Substitutions in a minibinder against a Sphingobacteriaceae tetratricopeptide repeat protein

The starting design was a helical minibinder of 63 residues that lay with its second and third helices against a tetratricopeptide repeat-containing protein from Sphingobacteriaceae, or possibly one domain of it. All structures were computed, and every verdict on binding came from a prediction of the interface, not from a measurement.

Target sequence: MIIFEGSRVDKFKYCNMSNRIEELTVFLQESPKDPFLKYALTMEYRKMGDVVKTRAGFEELVRDHADYVGTYYHYAKFLEEQQEKEEALLIYQKGMEIAQQKRNRHAYGELLGAYNLALGVSEDDDWDD

Starting design: NRLRALAEMIEKFEPRAPSSMRKYLKALESEVREAEESGNDDDDDDVVEDFFEIFLDLMEFAQ

The predicted pose of the binder on its target:
């Protein structure tokens, strides 16, 4: 159970997340191999703070949809939040490999920037060359 | 009305999205419009920002 110290807005956010999760669960039953629906559901659990379901969702995405680029940035950020920095760095690197294979410069740049920040290096090195 | 503007932004994006993404975006749009119609939300800035963040987080790498 999550203890809320915030306003009624925090409770409103939580109720809306439950509605979206229910809808995504139904959609996923209709299309169980859809990477976007699994990604969206995982992101909803992350916003809810459900660490167990978030981790399971990202692990499934990496296992079953390894080429779904959106996974890697958010999974690595989640791992940093869980104080698993070494694993987060590995996930960033894997994401950069996938983004490179798909020639997705936007995803590559975002992953590289986040990777460097996690290492403690400056982000301005990312583009100055 | 910022909730209405967000709902219209989502609606405008829907035809460009793949089928499963479009299905979810329609559900999200419906929730935003329900929040608009409710009108009981005294802190609309936080609600608008929360829905906008959800939309942006999902779409940033979906393209």
């Amino acid at each position: 159970m999550i203890i809320f110290e915030g306003s009624r807005v925090d409770k409103f956010k939580y109720c809306n997340m439950s509605n979206r999760i229910e809808e995504l669960t139904v959609f996923l039953q209709e299309s169980p191999k859809d990477p976007f629906l699994k990604y969206a559901l995982t992101m909803e659990y992350r916003k809810m703070g459900d660490v167990v379901k978030t981790r399971a969702g990202f692990e499934e995405l990496v296992r079953d949809h390894a080429d779904y680029v959106g996974t890697y940035y958010h999974y690595a950020k989640f791992l940093e939040e869980q104080q698993e920095k070494e694993e987060a760095l590995l996930i960033y690197q894997k994401g950069m490999e996938i983004a490179q294979q798909k020639r997705n410069r936007h995803a590559y740049g975002e992953l590289l920037g986040a990777y460097n920040l996690a290492l403690g290096v400056s982000e301005d090195d990312d583009w100055d060359d | 009305n910022r909730l209405r503007a967000l709902a219209e932004m989502i609606e405008k994006f829907e035809p460009r999205a793949p089928s499963s993404m479009r299905k979810y975006l329609k559900a999200l749009e419906s929730e935003v419009r329900e929040a608009e119609e409710s009108g009981n939300d005294d802190d609309d800035d936080d609600v608008v920002e929360d829905f906008f963040e959800i939309f942006l987080d999902l779409m940033e790498f979906a393209q």

Along helix 2, binder S20, M21, K23, Y24 and E31 covered the target from D34, F36 and L37 to R20. Helix 3 ran from target V9 and F12, past K47, to a site around Y73 and H74 that held binder F61. Each round was built on and compared with the reference, the best design so far, which was initially the starting design.

Round 1. Y24W, D41S, F51T and L58E together gave a predicted loss. Binder Y24 had packed against target R20, L24 and F36 and hydrogen-bonded to E44, while binder L58 had rested on target Y39 and A40. Binder F51 was peripheral, and D41 had no stable contact. The variant could not be placed reliably. Removing a hydroxyl and putting a charge on a nonpolar surface were both plausible costs, but neither was isolated.

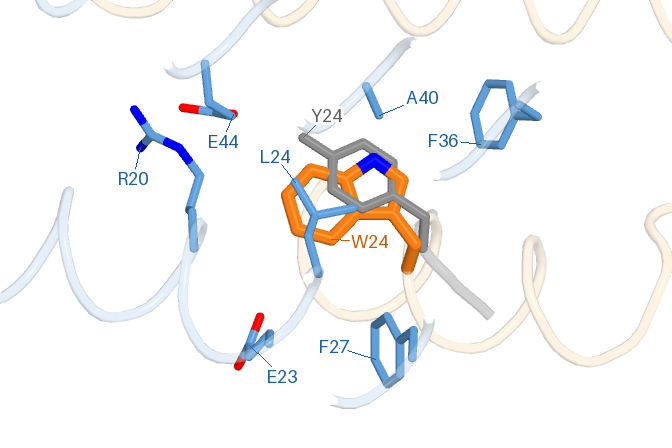
Y24W is shown near target R20, L24, F36 and E44, with the old side chain gray, the new one orange and the target's residues blue. Throughout, dashed lines are the polar contacts of just the one model drawn; the text follows the consensus of the predictions, so the two can differ.

Round 2. A predicted loss followed M21T with M59Q. Binder M21 had lain against the ring of target F36, whereas binder M59 had no regular partner. No dependable pose emerged. The shorter, more polar threonine may have covered the ring poorly, although M59Q could also have contributed.

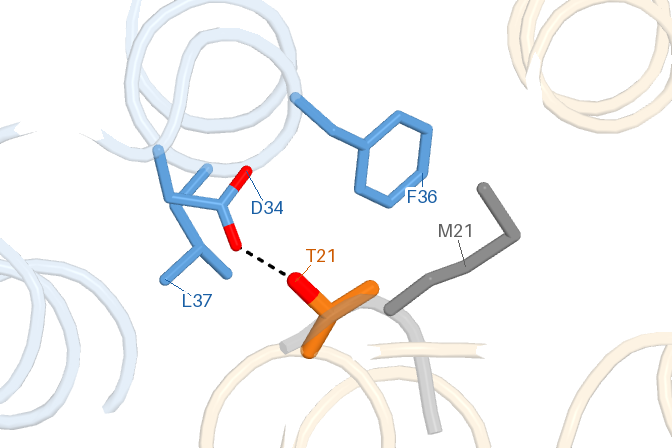
M21T is shown with target D34, F36 and L37.

Round 3. D43E alone produced a predicted loss. This binder loop position had made no lasting contact with the target, and the substitution kept its charge, yet the variant's placement was uncertain. The contacts did not explain the result.

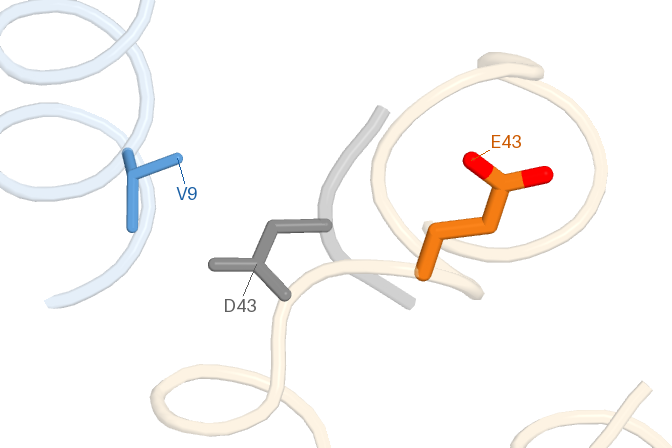
D43E is shown with target V9.

Round 4. F51L also registered as a predicted loss. Binder F51, in helix 3, had only grazed target N16 and R20, and the leucine variant had no well-defined pose. So little contact suggested an indirect role for the ring, perhaps in packing the binder's own helices.

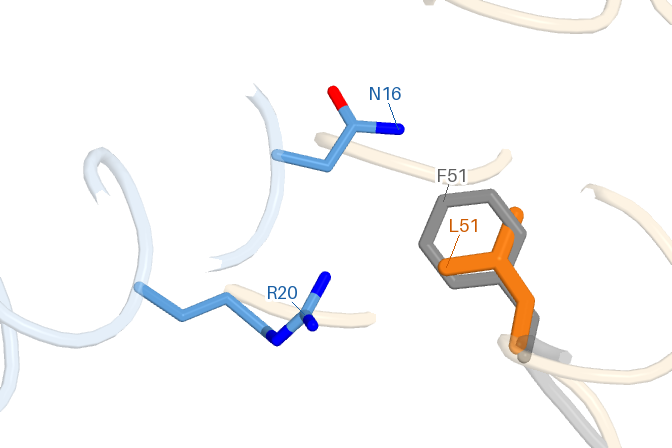
F51L, overlaid on the reference pose, is shown with target N16 and R20.

Round 5. The combination of M21E, D41S, V47L and F51L led to a predicted loss. It put a carboxylate where binder M21 had met target F36 and reshaped binder V47, which had packed on target F12. The complex was not modelled with confidence. Since F51L had been unfavorable alone, little could be concluded about the other three.

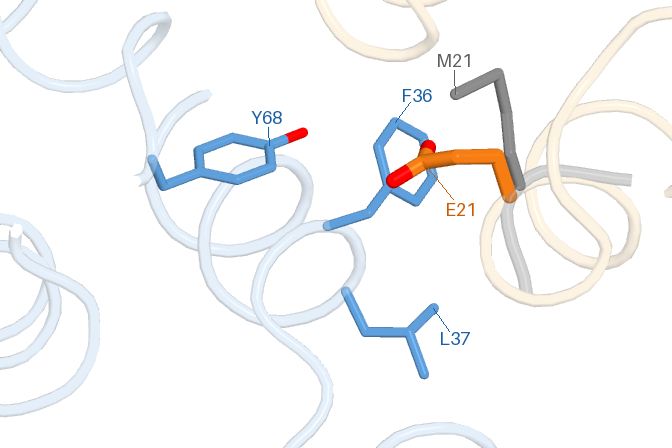
M21E, overlaid on the reference pose, is shown with target F36, L37 and Y68.

Round 6. Y24R, D41E, D43S and E60R returned a predicted loss. Binder Y24 gave up the ring that had packed on target L24 and F36, and the two loop substitutions fell at positions with no stable contact. Binder E60 had sat against target H106, near the like charge of E110. With no reliable pose, the four effects could not be separated, though losing tyrosine was a feature shared with round 1.

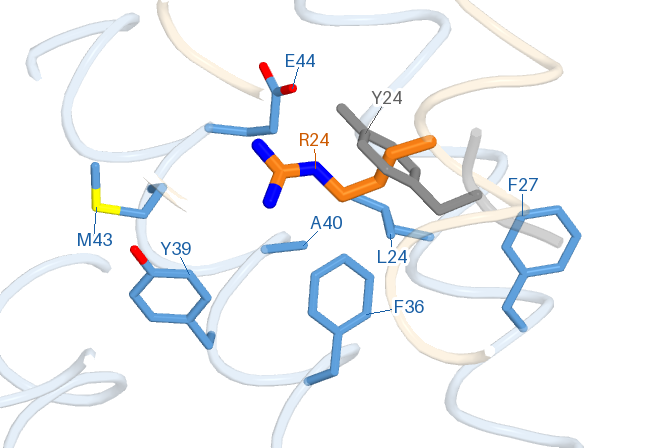
Y24R, overlaid on the reference pose, is shown with target L24, F36, A40 and E44.

Round 7. For S20I, the outcome was a predicted loss. Binder S20 had hydrogen-bonded to target D34 and packed against L37, and the variant found no convincing position on the target. Isoleucine is bulkier and has no hydroxyl to offer an aspartate, which suggested a need for a small polar side chain here.

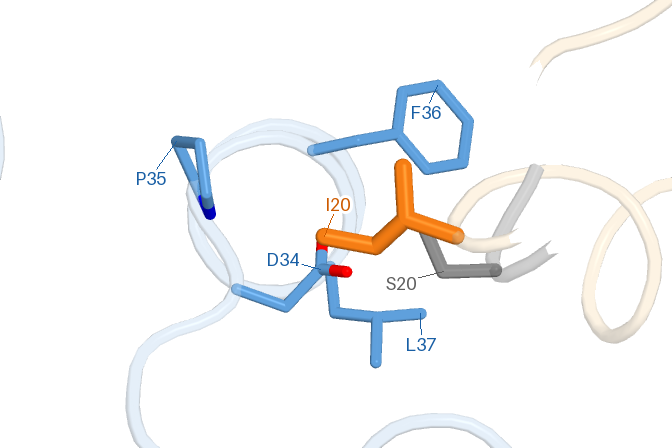
S20I, overlaid on the reference pose, is shown with target D34, F36 and L37.

Round 8. M21H on its own brought a predicted loss. A rigid, polar ring replaced the flexible binder methionine that had lain on target F36, and the binding mode became uncertain. Together with the threonine and glutamate variants, this pointed to a preference for a pliable nonpolar side chain.

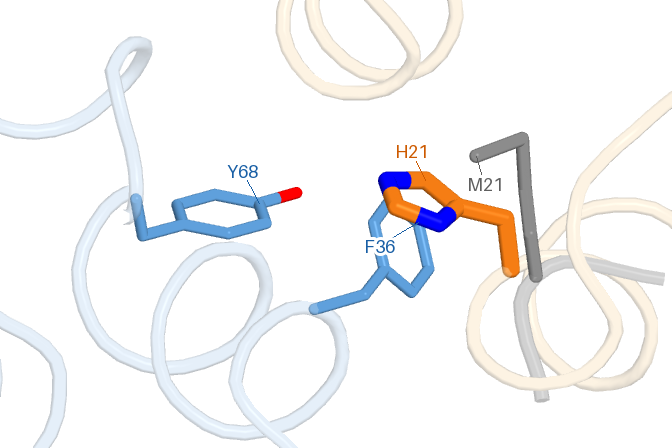
M21H, overlaid on the reference pose, is shown with target F36 and Y68.

Round 9. Pairing M21E with D41S resulted in a predicted loss. These were two of the round 5 substitutions, and even without V47L and F51L no trustworthy pose was obtained. A charge against target F36 was the likelier cause, since binder D41 had no regular partner, but the pair was not separated.

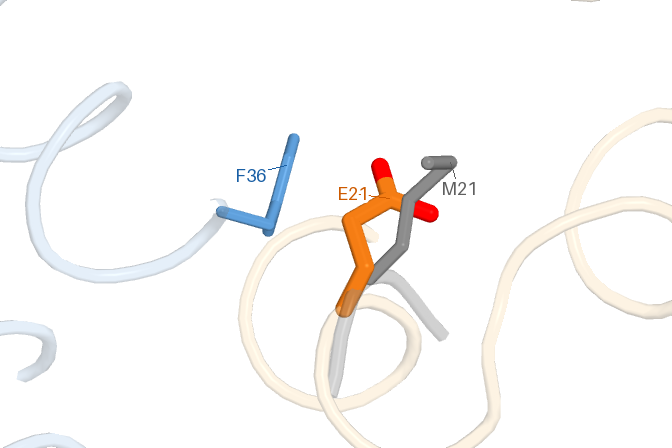
M21E, overlaid on the reference pose, is shown with target F36.

Round 10. E31A with D57N amounted to a predicted loss. Binder E31 had formed a salt bridge and a backbone hydrogen bond with target R20, though close to the like-charged E23. Binder D57 had paired with target K47 and contacted Y39 and M43. The variant, which could not be positioned reliably, lacked both charges, and their separate costs remained unknown.

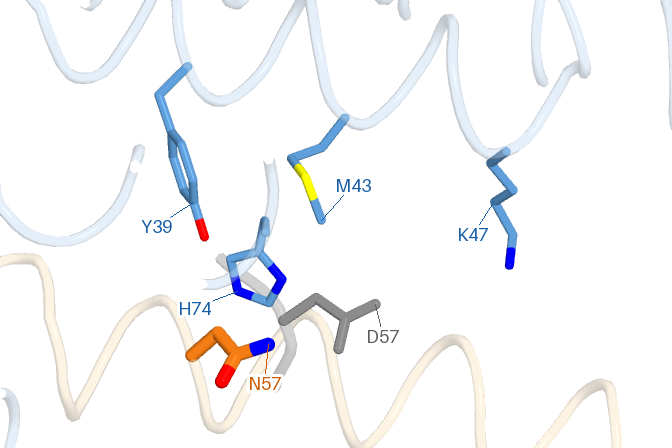
D57N is shown with target Y39, M43, K47 and H74.

Round 11. A35L and L58V came out as a predicted loss. Binder A35 had only brushed target F12, while binder L58 had packed on target Y39 and A40. The pose was again unresolved. Leucine may have crowded the first site, or valine, shorter and less suited to a helix, may have underfilled the second.

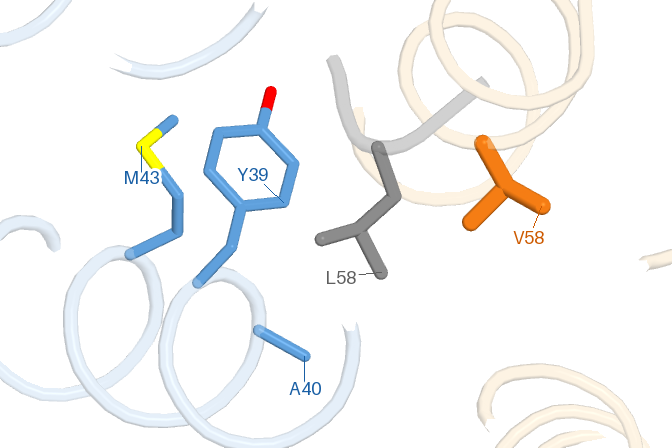
L58V, overlaid on the reference pose, is shown with target Y39, A40 and M43.

Round 12. E31S with E60R gave a predicted gain and became the reference. Binder S31 gave up the salt bridge to target R20, keeping only light contact with N16 and R20, but it also removed a negative charge near target E23. Binder R60 turned the like-charge approach to target E110 into a salt bridge, packed on Y73 and made a backbone hydrogen bond with H106. Relief of repulsion probably helped, though neither substitution was tested alone, and E60R had been part of the unfavorable set in round 6.

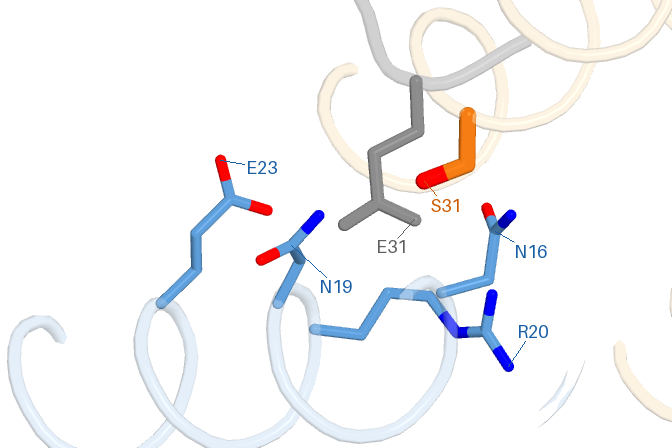
E31S is shown with target N16, N19, R20 and E23.

Round 13. V47Q yielded a predicted gain and was carried forward. Binder V47 had packed on target F12, whereas the glutamine only skimmed F12 and K13. Elsewhere, binder S31 acquired a hydrogen bond to target N16, and binder F61 lost contact with target A107. The local contacts did not account for the gain, which may have reflected a small shift in how the binder sat.

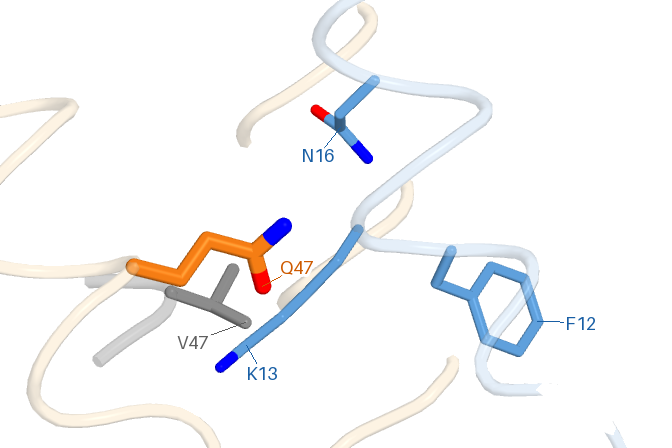
V47Q is shown with target F12, K13 and N16.

Round 14. With S30R came a predicted gain, and the variant became the reference. Binder S30 had made no steady contact, but the long, positive arginine reached target E23 and formed a salt bridge. As the only substitution, it was good evidence that this acidic site favored an opposite charge.

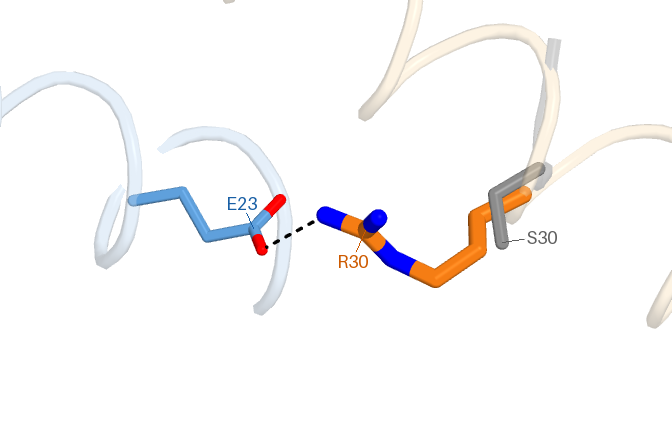
S30R is shown with target E23.

Round 15. D44V caused a large predicted loss and was discarded. Neither side chain at this binder loop position contacted the target consistently. Binder Q47 gained a hydrogen bond to target R20 and binder F61 gained packing on target G70, while binder R60 lost its backbone hydrogen bond with target H106. These shifts hardly explained the size of the loss. The aspartate may have supported the shape of the loop or the start of helix 3.

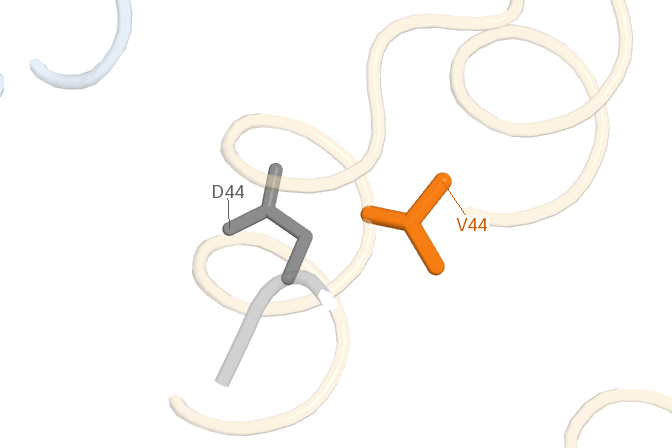
D44V is shown with the old binder overlaid on the new pose and no target residue close enough to draw.

Round 16. A27V, E37A, D43E and M59F jointly delivered a predicted gain and were kept. Binder A27 had scarcely reached target R20 and E23, whereas valine packed against both and against F27. The other three positions had no stable contact before or after. Binder S31 added a backbone hydrogen bond with target N16, and binder N40 and Q47 packed on target V9 and K13, respectively. Binder L28 lost its packing on target R20, and binder R60 its backbone bond with target H106. Better filling by valine was a plausible but unisolated cause, and the set included D43E, unfavorable alone in round 3.

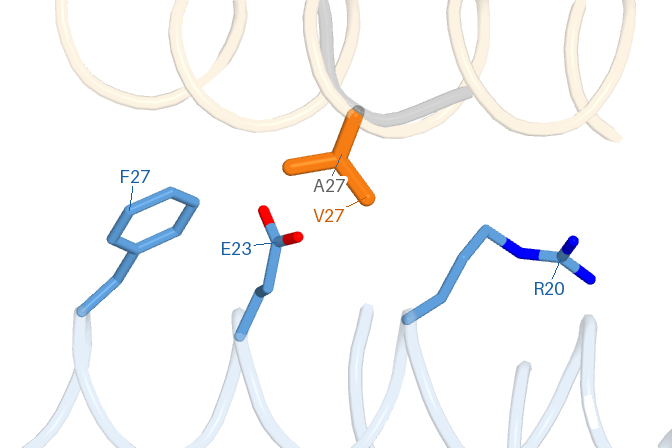
A27V is shown with target R20, E23 and F27.

The round 16 design was the best overall, with a confidently modelled interface and a large predicted gain over the start. It carried A27V, S30R, E31S, E37A, D43E, V47Q, M59F and E60R.

Final design: NRLRALAEMIEKFEPRAPSSMRKYLKVLERSVREAEASGNDDEDDDQVEDFFEIFLDLFRFAQ

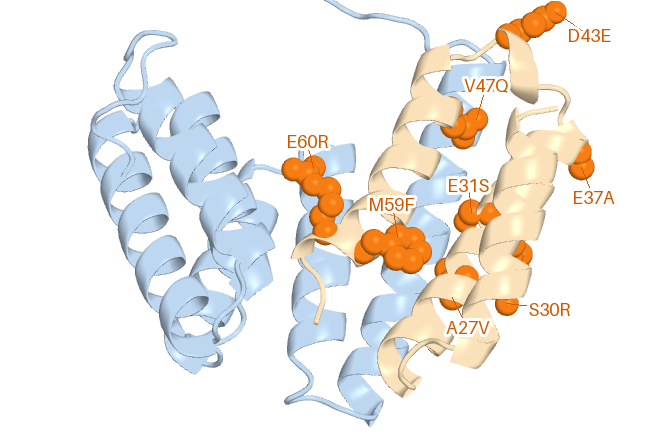
The whole final complex is shown with the target pale blue, the binder pale orange and the side chains that differ from the start as orange spheres.

For this target, the predictions favored a nonpolar center bordered by complementary charges. In the final model, binder M21, Y24 and L58 gathered on target F36, with binder Y24 also hydrogen-bonding to target E44. Binder V27 packed on target R20, E23 and F27, and the aromatic binder F61, never varied, lay against target G70, Y73 and H74. Small hydroxyl side chains suited binder position 20, facing target D34, and position 31, facing target N16 and R20. Positive binder residues K23, R30 and R60 met target E30, E23 and E110, respectively. Acidic binder D50 and E53 paired with target K47, and binder D57 hydrogen-bonded to target Y39 and H74. Glutamine was preferred to valine at binder position 47, beside target K13.

The predictions argued against polar residues at binder position 21, a bulky nonpolar one at 20 and, less directly, replacing binder Y24 or L58 or placing acids near target E23 and E110. They also favored retaining binder F51 and D44, the latter salt-bridged to target K13 in the final model. Both had little contact when substituted, so sparse contact did not mean that a position was free to change.